Reading a nanobody interface on a DsrE family protein

The surface this nanobody covers on its target, a bacterial DsrE family protein, runs from a helix across a neighbouring strand to an acidic turn and the loop that follows it. Structures are modelled throughout, and every gain, loss or tie in binding is a computational estimate rather than a measurement.

Target: MCANAELPPFRLSRVPKILVHMTSGPESPTRAALGFLVAKAAVEEGHEVVLFLAGDSVQLLRDSVLDSLVGLGTGSLRESYDAVVASGARIYASGMSSKARGLGEEDLDDKPVELAMPNKLVQLALESDRVLTY

Starting nanobody: QVQLVETGGGLVQAGGSLRLSCAASGNFLRIVVFGWYRQAPGKQRELVAAIFYRGRTYYADSVQGRFTISRDNAKNAVYLQMNSLTPEDTAVYFCNATVLTGRPGRRFYDYWGQGTQVTVSS

In silico complex, binder last:
């Protein structure tokens, strides 16, 4: 009895996986907004997306920044962030970058963001089909 | 560990309304995001709406203005009020929860309900 040996629904084929590695924060608003906008475009095309925020980009996780940051020609950061999270993309943020910049539990308690160290970024890059950096 | 139970599906005529409910039970610290997804026969499952812990909402373009998502954090429940329904809204609707567990490292897990059928006749 050979059921679904050839082509099951999501079968053994892989969905393309894209790592969006972000280092730009509110000091570079267009680049920061583009990172999330590109992540949004990727989830809308059905790709698996994971984000890793390091350096100044962790500041984007403050609600005051999320709610106010708009890049030139990008639309709002909050809109792209909400779309990405609602679509189930995974978000990691550097634990050291976060601590250094004073992100605390109040900034993160309503966000599905895991804190991680540089070894996780390397692991994610090795697991992904493509890496985009902003 | 976490169970999601949907209710409220059924058969309705075009132009009508339905309200879906989903309650979460089990061991967790917080549900940071509730979502409603739907899957029509032969199509991929698609996001319909999501609501964050503090009440911010997100809607797919196809339902914007017709559907309203809300949540009750005390009951760990999420709701989807669906108005002005059309046959294109016919699908199985699934509740999804992104859950912060008590495990070290801020671990998040996604849980899914079994789904509830919504059928909109012309």
């Amino acid at each position: 009895m050979c059921a679904n040996a050839e082509l099951p629904p999501f079968r053994l084929s892989r969905v393309p996986k894209i790592l969006v590695h972000m280092t730009s924060g509110p000091e570079s608003p267009t680049r920061a907004a583009l990172g999330f906008l590109v992540a949004k475009a990727a989830v809308e095309e059905g790709h698996e997306v994971v984000l890793f925020l390091a350096g100044d980009s962790v500041q984007l996780l403050r609600d005051s920044v999320l709610d106010s940051l708009v890049g030139l020609g990008t639309g709002s950061l909050r809109e792209s962030y909400d779309a990405v999270v609602a679509s189930g993309a995974r978000i990691y943020a550097s634990g050291m970058s976060s601590k250094a910049r004073g992100l605390g539990e109040e900034d993160l308690d309503d966000k599905p963001v895991e804190l991680a160290m540089p070894n996780k970024l390397v692991q994610l890059a090795l697991e992904s089909d493509r890496v985009l950096t902003y | 560990q976490v169970q999601l139970v949907e209710t409220g599906g059924g058969l309705v005529q075009a132009g009508g309304s339905l309200r879906l409910s989903c309650a979460a039970s089990g061991n967790f610290l917080r549900i940071v995001v509730f979502g409603w997804y739907r899957q029509a026969p032969g199509k991929q499952r698609e996001l319909v709406a999501a609501i964050f812990y503090r009440g911010r909402t997100y809607y797919a373009d196809s339902v914007q203005g017709r559907f309203t998502i809300s949540r009750d954090n005390a009951k760990n429940a999420v709701y989807l009020q669906m108005n002005s329904l059309t046959p294109e809204d016919t699908a199985v609707y699934f509740c999804n929860a992104t859950v912060l567990t008590g495990r070290p490292g801020r671990r998040f897990y996604d849980y899914w309900g079994q789904g509830t059928q919504v059928t909109v006749s012309s």

Residues are numbered sequentially along each chain, without an antibody numbering scheme. Every replacement is made in the binder, on the running best.

Step 1. Problem: F52 in CDR2 rests against target helix residues D82 and V85. Claim: the F52N variant is predicted to bind better than the starting design. Agree or disagree? Solution: Disagree; predicted binding is far worse. N52 leaves the helix and hydrogen bonds to target D110. A small polar group probably cannot make up for the ring's broad contact. The starting design stays.

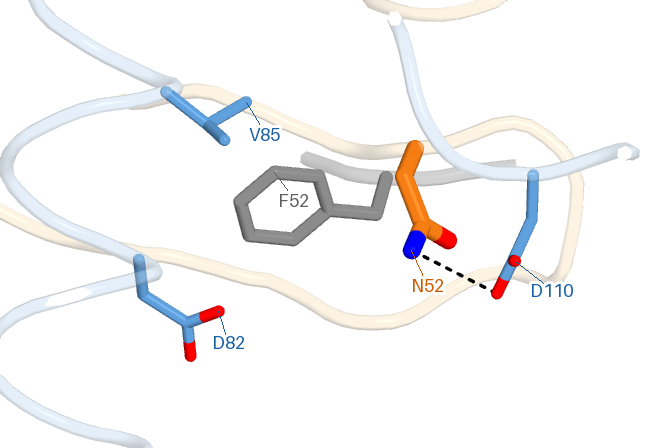
F52N near target D82, V85 and D110, with the old side chain gray, the new one orange and target residues blue. Dashes in these pictures mark polar contacts in a single prediction; the text counts only contacts that most of the models share.

Step 2. Problem: G102 in CDR3 has no lasting contact with the target. What happens to predicted binding with G102S? Solution: It increases, and this becomes the running best. S102 makes no lasting contact either, and changes elsewhere are mixed, so contacts do not explain the gain. Serine may restrain a loop that glycine leaves flexible.

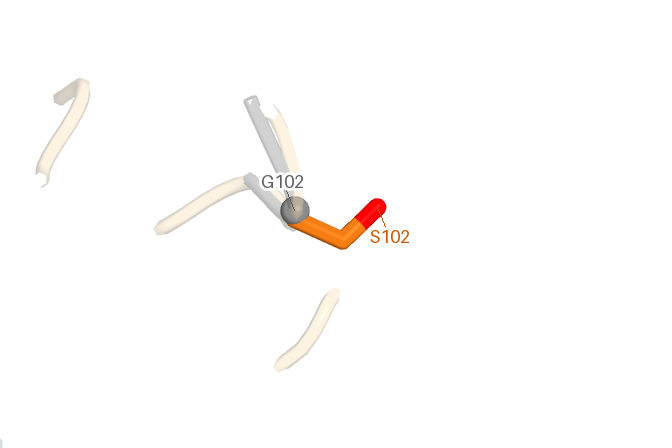
G102S, with no target residue close enough to be drawn.

Step 3. Problem: R30 in CDR1 only grazes target D109 and D110, and T98 in CDR3 only grazes target P112. Is the predicted effect of R30K + T98K enhancing, neutral or detrimental? Solution: Enhancing, and both are carried forward. The binder shifts, K30 forms a salt bridge with target D109, and K98 lies against target V85 and P112. Charge pairing and lysine's longer reach at 98 may both help, but their shares cannot be separated.

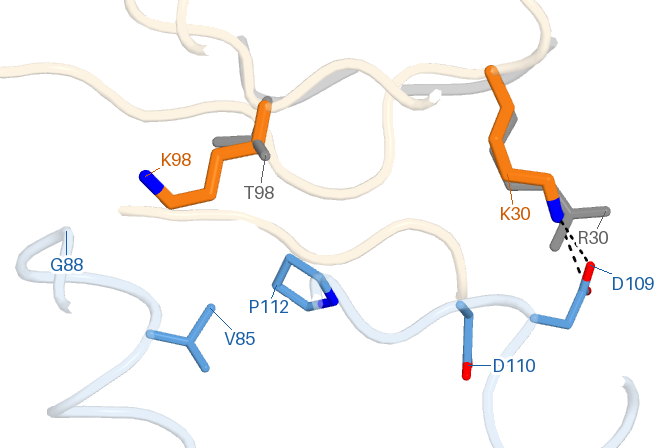
R30K + T98K with target V85, G88, D109, D110 and P112.

Step 4. Problem: F108 in CDR3 covers target K111, P112 and V113, and its backbone hydrogen bonds to target R90. Is F108W bad news for predicted binding? Solution: No, it is about neutral, and the running best stays. W108 touches target R90, P112 and V113 and bonds to the P112 backbone, but binder R106 loses backbone bonds nearby. The gains and losses may cancel.

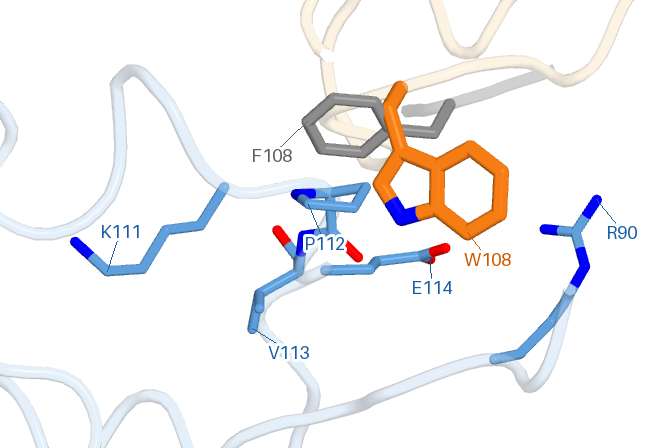
F108W with target R90 and K111 through E114.

Step 5. Problem: A50 in CDR2 touches target A86, while F108 lies along target K111 to V113. Characterise the predicted outcome of A50P + F108I. Solution: Essentially unchanged binding, so neither is kept. P50 loses hold of the target, while I108 touches target P112 and E114 and its backbone bonds to R90 and E114. An aromatic ring at 108 seems dispensable, though opposing effects could be hidden in the pair.

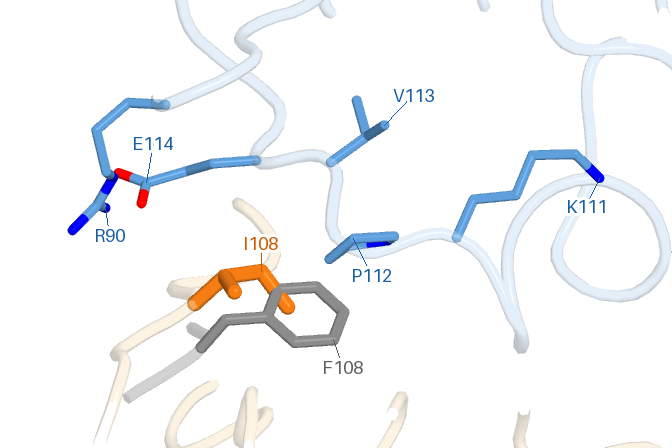
F108I with target R90 and K111 through E114.

Step 6. Problem: Y58 in CDR2 lies over target D82, A83 and A86, and F108 over the target loop around P112. Does Y58R + F108V make a weaker predicted binder? Solution: Not weaker, just about equivalent, and neither is kept. R58 touches target A83 and forms a salt bridge with E79, but approaches the positive K40, which may offset that attraction. V108 contacts target P112, V113 and E114.

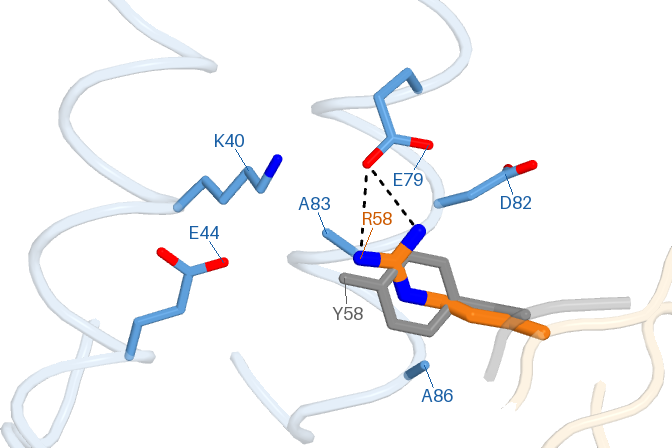
Y58R with target K40, E44, E79, D82, A83 and A86.

Step 7. Problem: V32 in CDR1 touches target D110, K111 and P112, a stretch it shares with F108. Claim: V32A + F108M is predicted to beat the running best. Agree or disagree? Solution: Disagree; predicted binding is worse, and both are dropped. A32 reaches only target P112, while M108 touches R90 and P112. Since 108 has accepted varied side chains, the smaller residue at 32 is the likelier cause, though it is not tested alone.

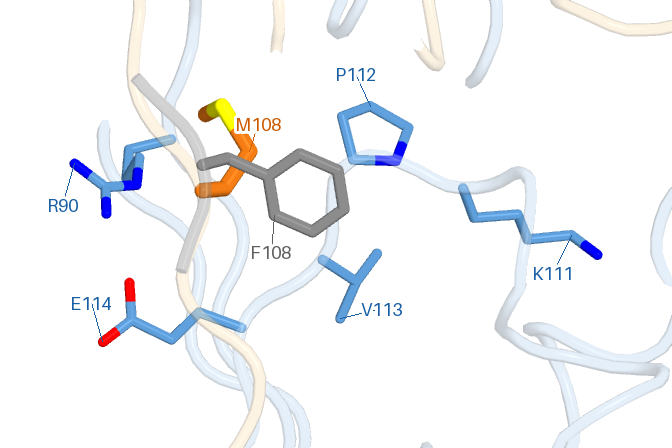
F108M with target R90 and K111 through E114.

Step 8. Problem: A50 meets target A86, and F52 meets target D82 and V85. What happens to predicted binding with A50D + F52R? Solution: It decreases, so the running best stands. D50 only brushes target V85 and A86. R52 pairs with target D82 but gives up V85 and sits near the like-charged R78. Putting charges beside this small nonpolar patch probably costs more than the salt bridge returns.

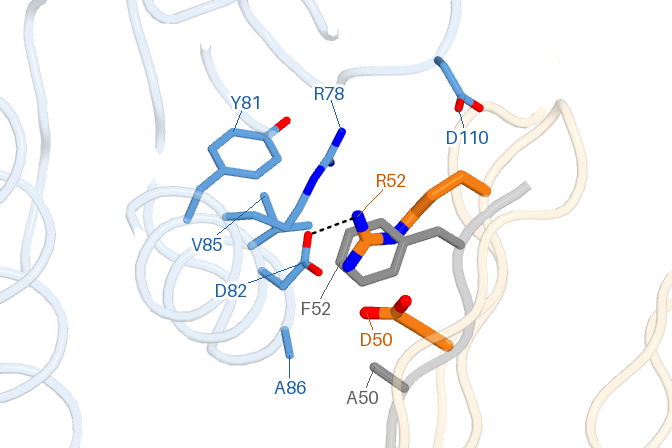
A50D + F52R with target R78, Y81, D82, V85, A86 and D110.

Step 9. Problem: Y58 covers target D82, A83 and A86, and F108 covers target K111 to V113. Classify the predicted effect of Y58H + F108S: enhancing, neutral or detrimental? Solution: Enhancing, and both enter the running best. H58 keeps target A83 and A86. S108 touches target P112 and hydrogen bonds to E114 through both side chain and backbone. Binder R107 now bonds to the target backbone at L108, K111 and V113. A better seated CDR3 may explain the gain, but neither replacement is isolated.

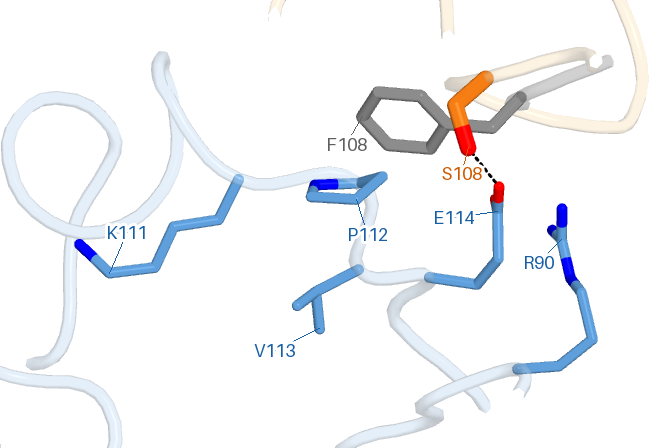
F108S with target R90 and K111 through E114.

Step 10. Problem: K98 now leans on target V85. Is K98W bad news for predicted binding? Solution: Yes, it suffers greatly, and lysine stays. W98 contacts target G88, R90 and P112 instead, while binder R107 lets go of target L108 and binder K30 loses its bond to the target D109 backbone. The bulky ring probably disturbs the neighbouring loops where a slender chain fits.

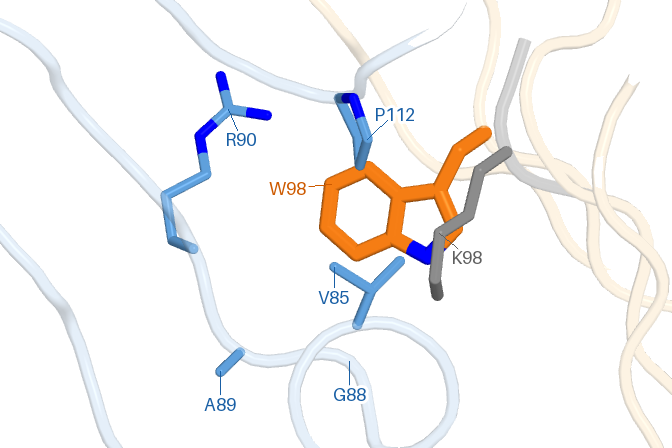
K98W with target V85, G88, A89, R90 and P112.

Step 11. Problem: R56 in CDR2 forms a salt bridge with target D82 and lies against target R78 despite their like charges. Characterise the predicted outcome of R56K. Solution: Severely impaired binding, so arginine stays. K56 keeps the salt bridge but loses R78, and binder R107 loses backbone bonds to target K111, V113 and E114. Charge alone seems insufficient; arginine's flat guanidinium group can stack against another arginine, which lysine cannot mimic.

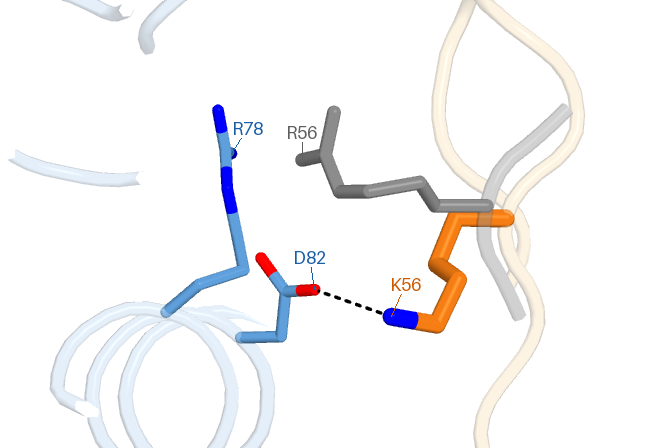
R56K with target R78 and D82.

Step 12. Problem: In CDR3, R106 touches target E114 near R90, and R107 bonds to the target backbone from L108 to E114. Does R106P + R107D make a weaker predicted binder? Solution: Yes, a weaker one, and both are dropped. P106 has no lasting contact, D107 only grazes target R90, and binder S108 loses target P112 and E114. Aspartate cannot donate side-chain hydrogen bonds to backbone carbonyls as arginine does, and proline may also distort the loop.

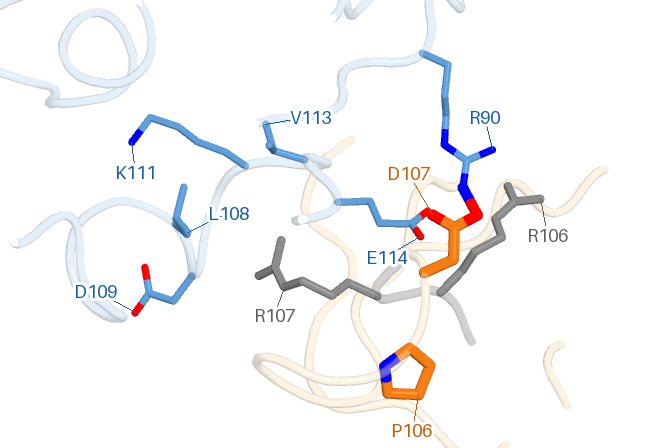
R106P + R107D with target R90, L108, D109, K111, V113 and E114.

Step 13. Problem: K30 bonds to the backbone of target D109, and V32 touches target D110 and P112. Claim: K30P + V32I is predicted to bind better than the running best. Agree or disagree? Solution: Disagree; predicted binding is far worse, and neither is kept. I32 adds target K111, but P30 loses contact and binder R107 releases target L108 and K111. Proline's lack of a hydrogen bond donor is a plausible cause, as is crowding by isoleucine.

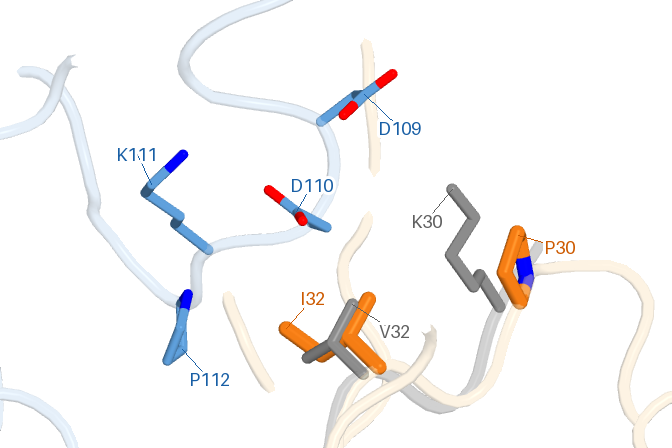
K30P + V32I with target D109, D110, K111 and P112.

Step 14. Problem: K30 holds the target D109 backbone, and F52 sits against target D82 and V85. What happens to predicted binding with K30R + F52Y? Solution: It falls steeply, so the running best stands. R30 merely touches target D109, while Y52 contacts target Y81 and hydrogen bonds to D82, leaving V85. The binder shifts, and its A50 and H58 lose target A86. The added hydroxyl may pull CDR2 out of place, though R30 could contribute.

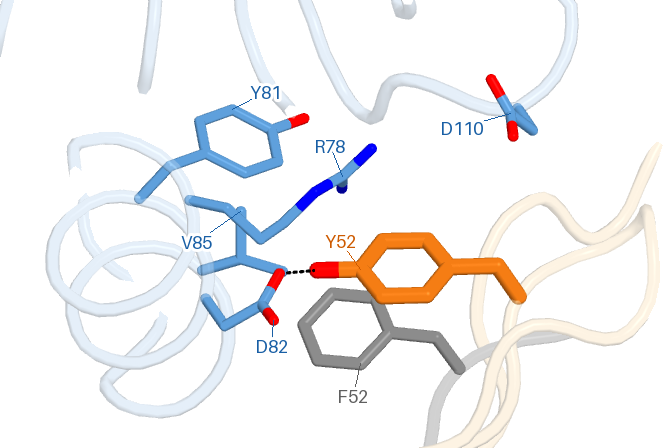
F52Y with target R78, Y81, D82, V85 and D110.

Step 15. Problem: Y53 in CDR2 has no persistent target contact in the running best. Is the predicted effect of Y53H enhancing, neutral or detrimental? Solution: About neutral, and tyrosine stays. H53 makes no persistent contact either, which suggests that this position contributes little in the present arrangement.

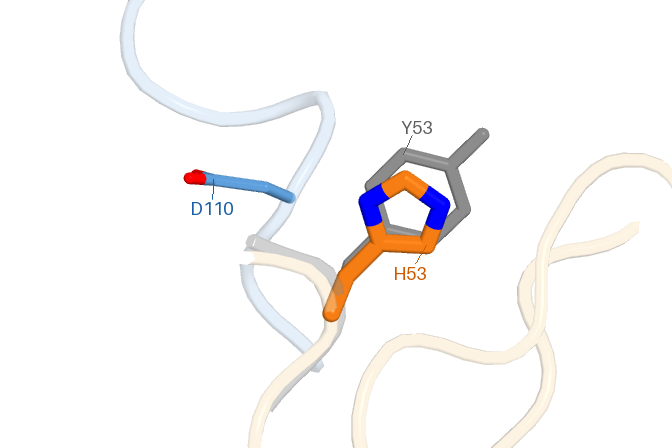
Y53H near target D110.

Step 16. Problem: K30 hydrogen bonds to the backbone of target D109. Is K30Y bad news for predicted binding? Solution: Yes, it suffers, and lysine stays. Y30 rests against target D109 without that bond, and binder R107 loses target L108 and K111. With no other replacement present, this suggests that the acidic turn suits a flexible, positive donor better than a ring.

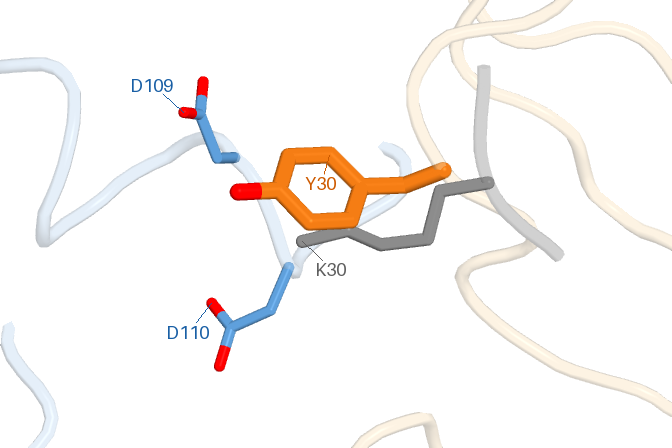
K30Y with target D109 and D110.

Step 17. Problem: F52 still touches target D82 and V85, but the design around it has changed since step 1. Does F52N make this running best a weaker predicted binder? Solution: Yes, far weaker, and phenylalanine stays. N52 only skims target D110. The binder shifts, its R56 loses the salt bridge to target D82, and its H58 leaves target A86. The ring probably helps seat all of CDR2 on the helix.

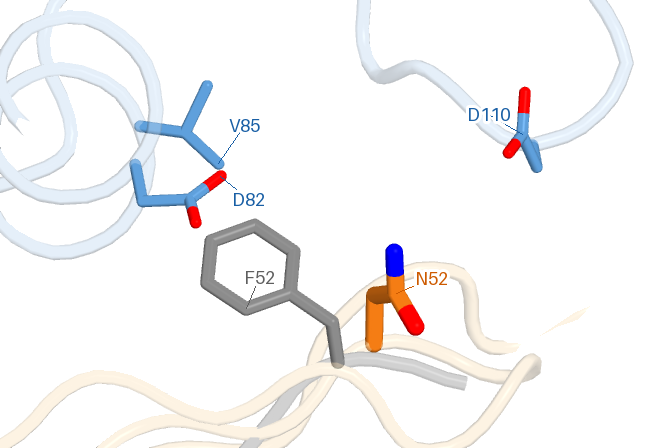
F52N with target D82, V85 and D110.

The overall best is the design from step 9, carrying R30K + Y58H + T98K + G102S + F108S. It is predicted to bind far better than the start, with a confidently modelled interface.

Final nanobody: QVQLVETGGGLVQAGGSLRLSCAASGNFLKIVVFGWYRQAPGKQRELVAAIFYRGRTHYADSVQGRFTISRDNAKNAVYLQMNSLTPEDTAVYFCNAKVLTSRPGRRSYDYWGQGTQVTVSS

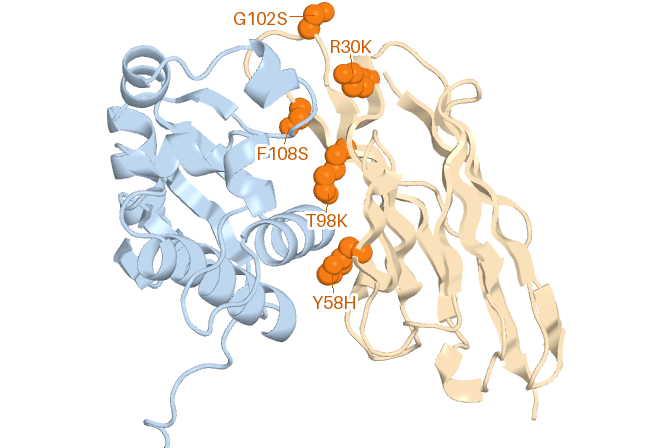
The final complex, with the target pale blue, the binder pale orange and side chains that differ from the start as orange spheres.

On the target helix, the predictions favor binder F52 against D82 and V85, and binder R56 against D82 and R78. Asparagine at 52 and lysine at 56 each bring a large predicted loss. Target A86 is enclosed by binder Y37, L47, A50 and H58, while a slender lysine at binder 98 reaches target V85.

Along the target's acidic turn and loop, the predictions favor hydrogen bond donors and positive charge: binder K30 at the D109 backbone, R54 at D110, and R107 along the backbone of L108, K111 and V113. Binder V32 supplies modest nonpolar contact with target P112. Binder 108 is tolerant, with a serine bonded to target E114 in the best design, and serine is favored over glycine at binder 102 despite making no lasting contact.

The predictions argue against a bulky ring at binder 98, tyrosine at 30, and losing phenylalanine at 52. Less certainly, because these come in pairs, they disfavor proline at 30, alanine at 32, aspartate at 50 and giving up the arginines at 106 and 107. A new salt bridge or hydrogen bond offers little predicted benefit when it displaces the contacts that seat the binder.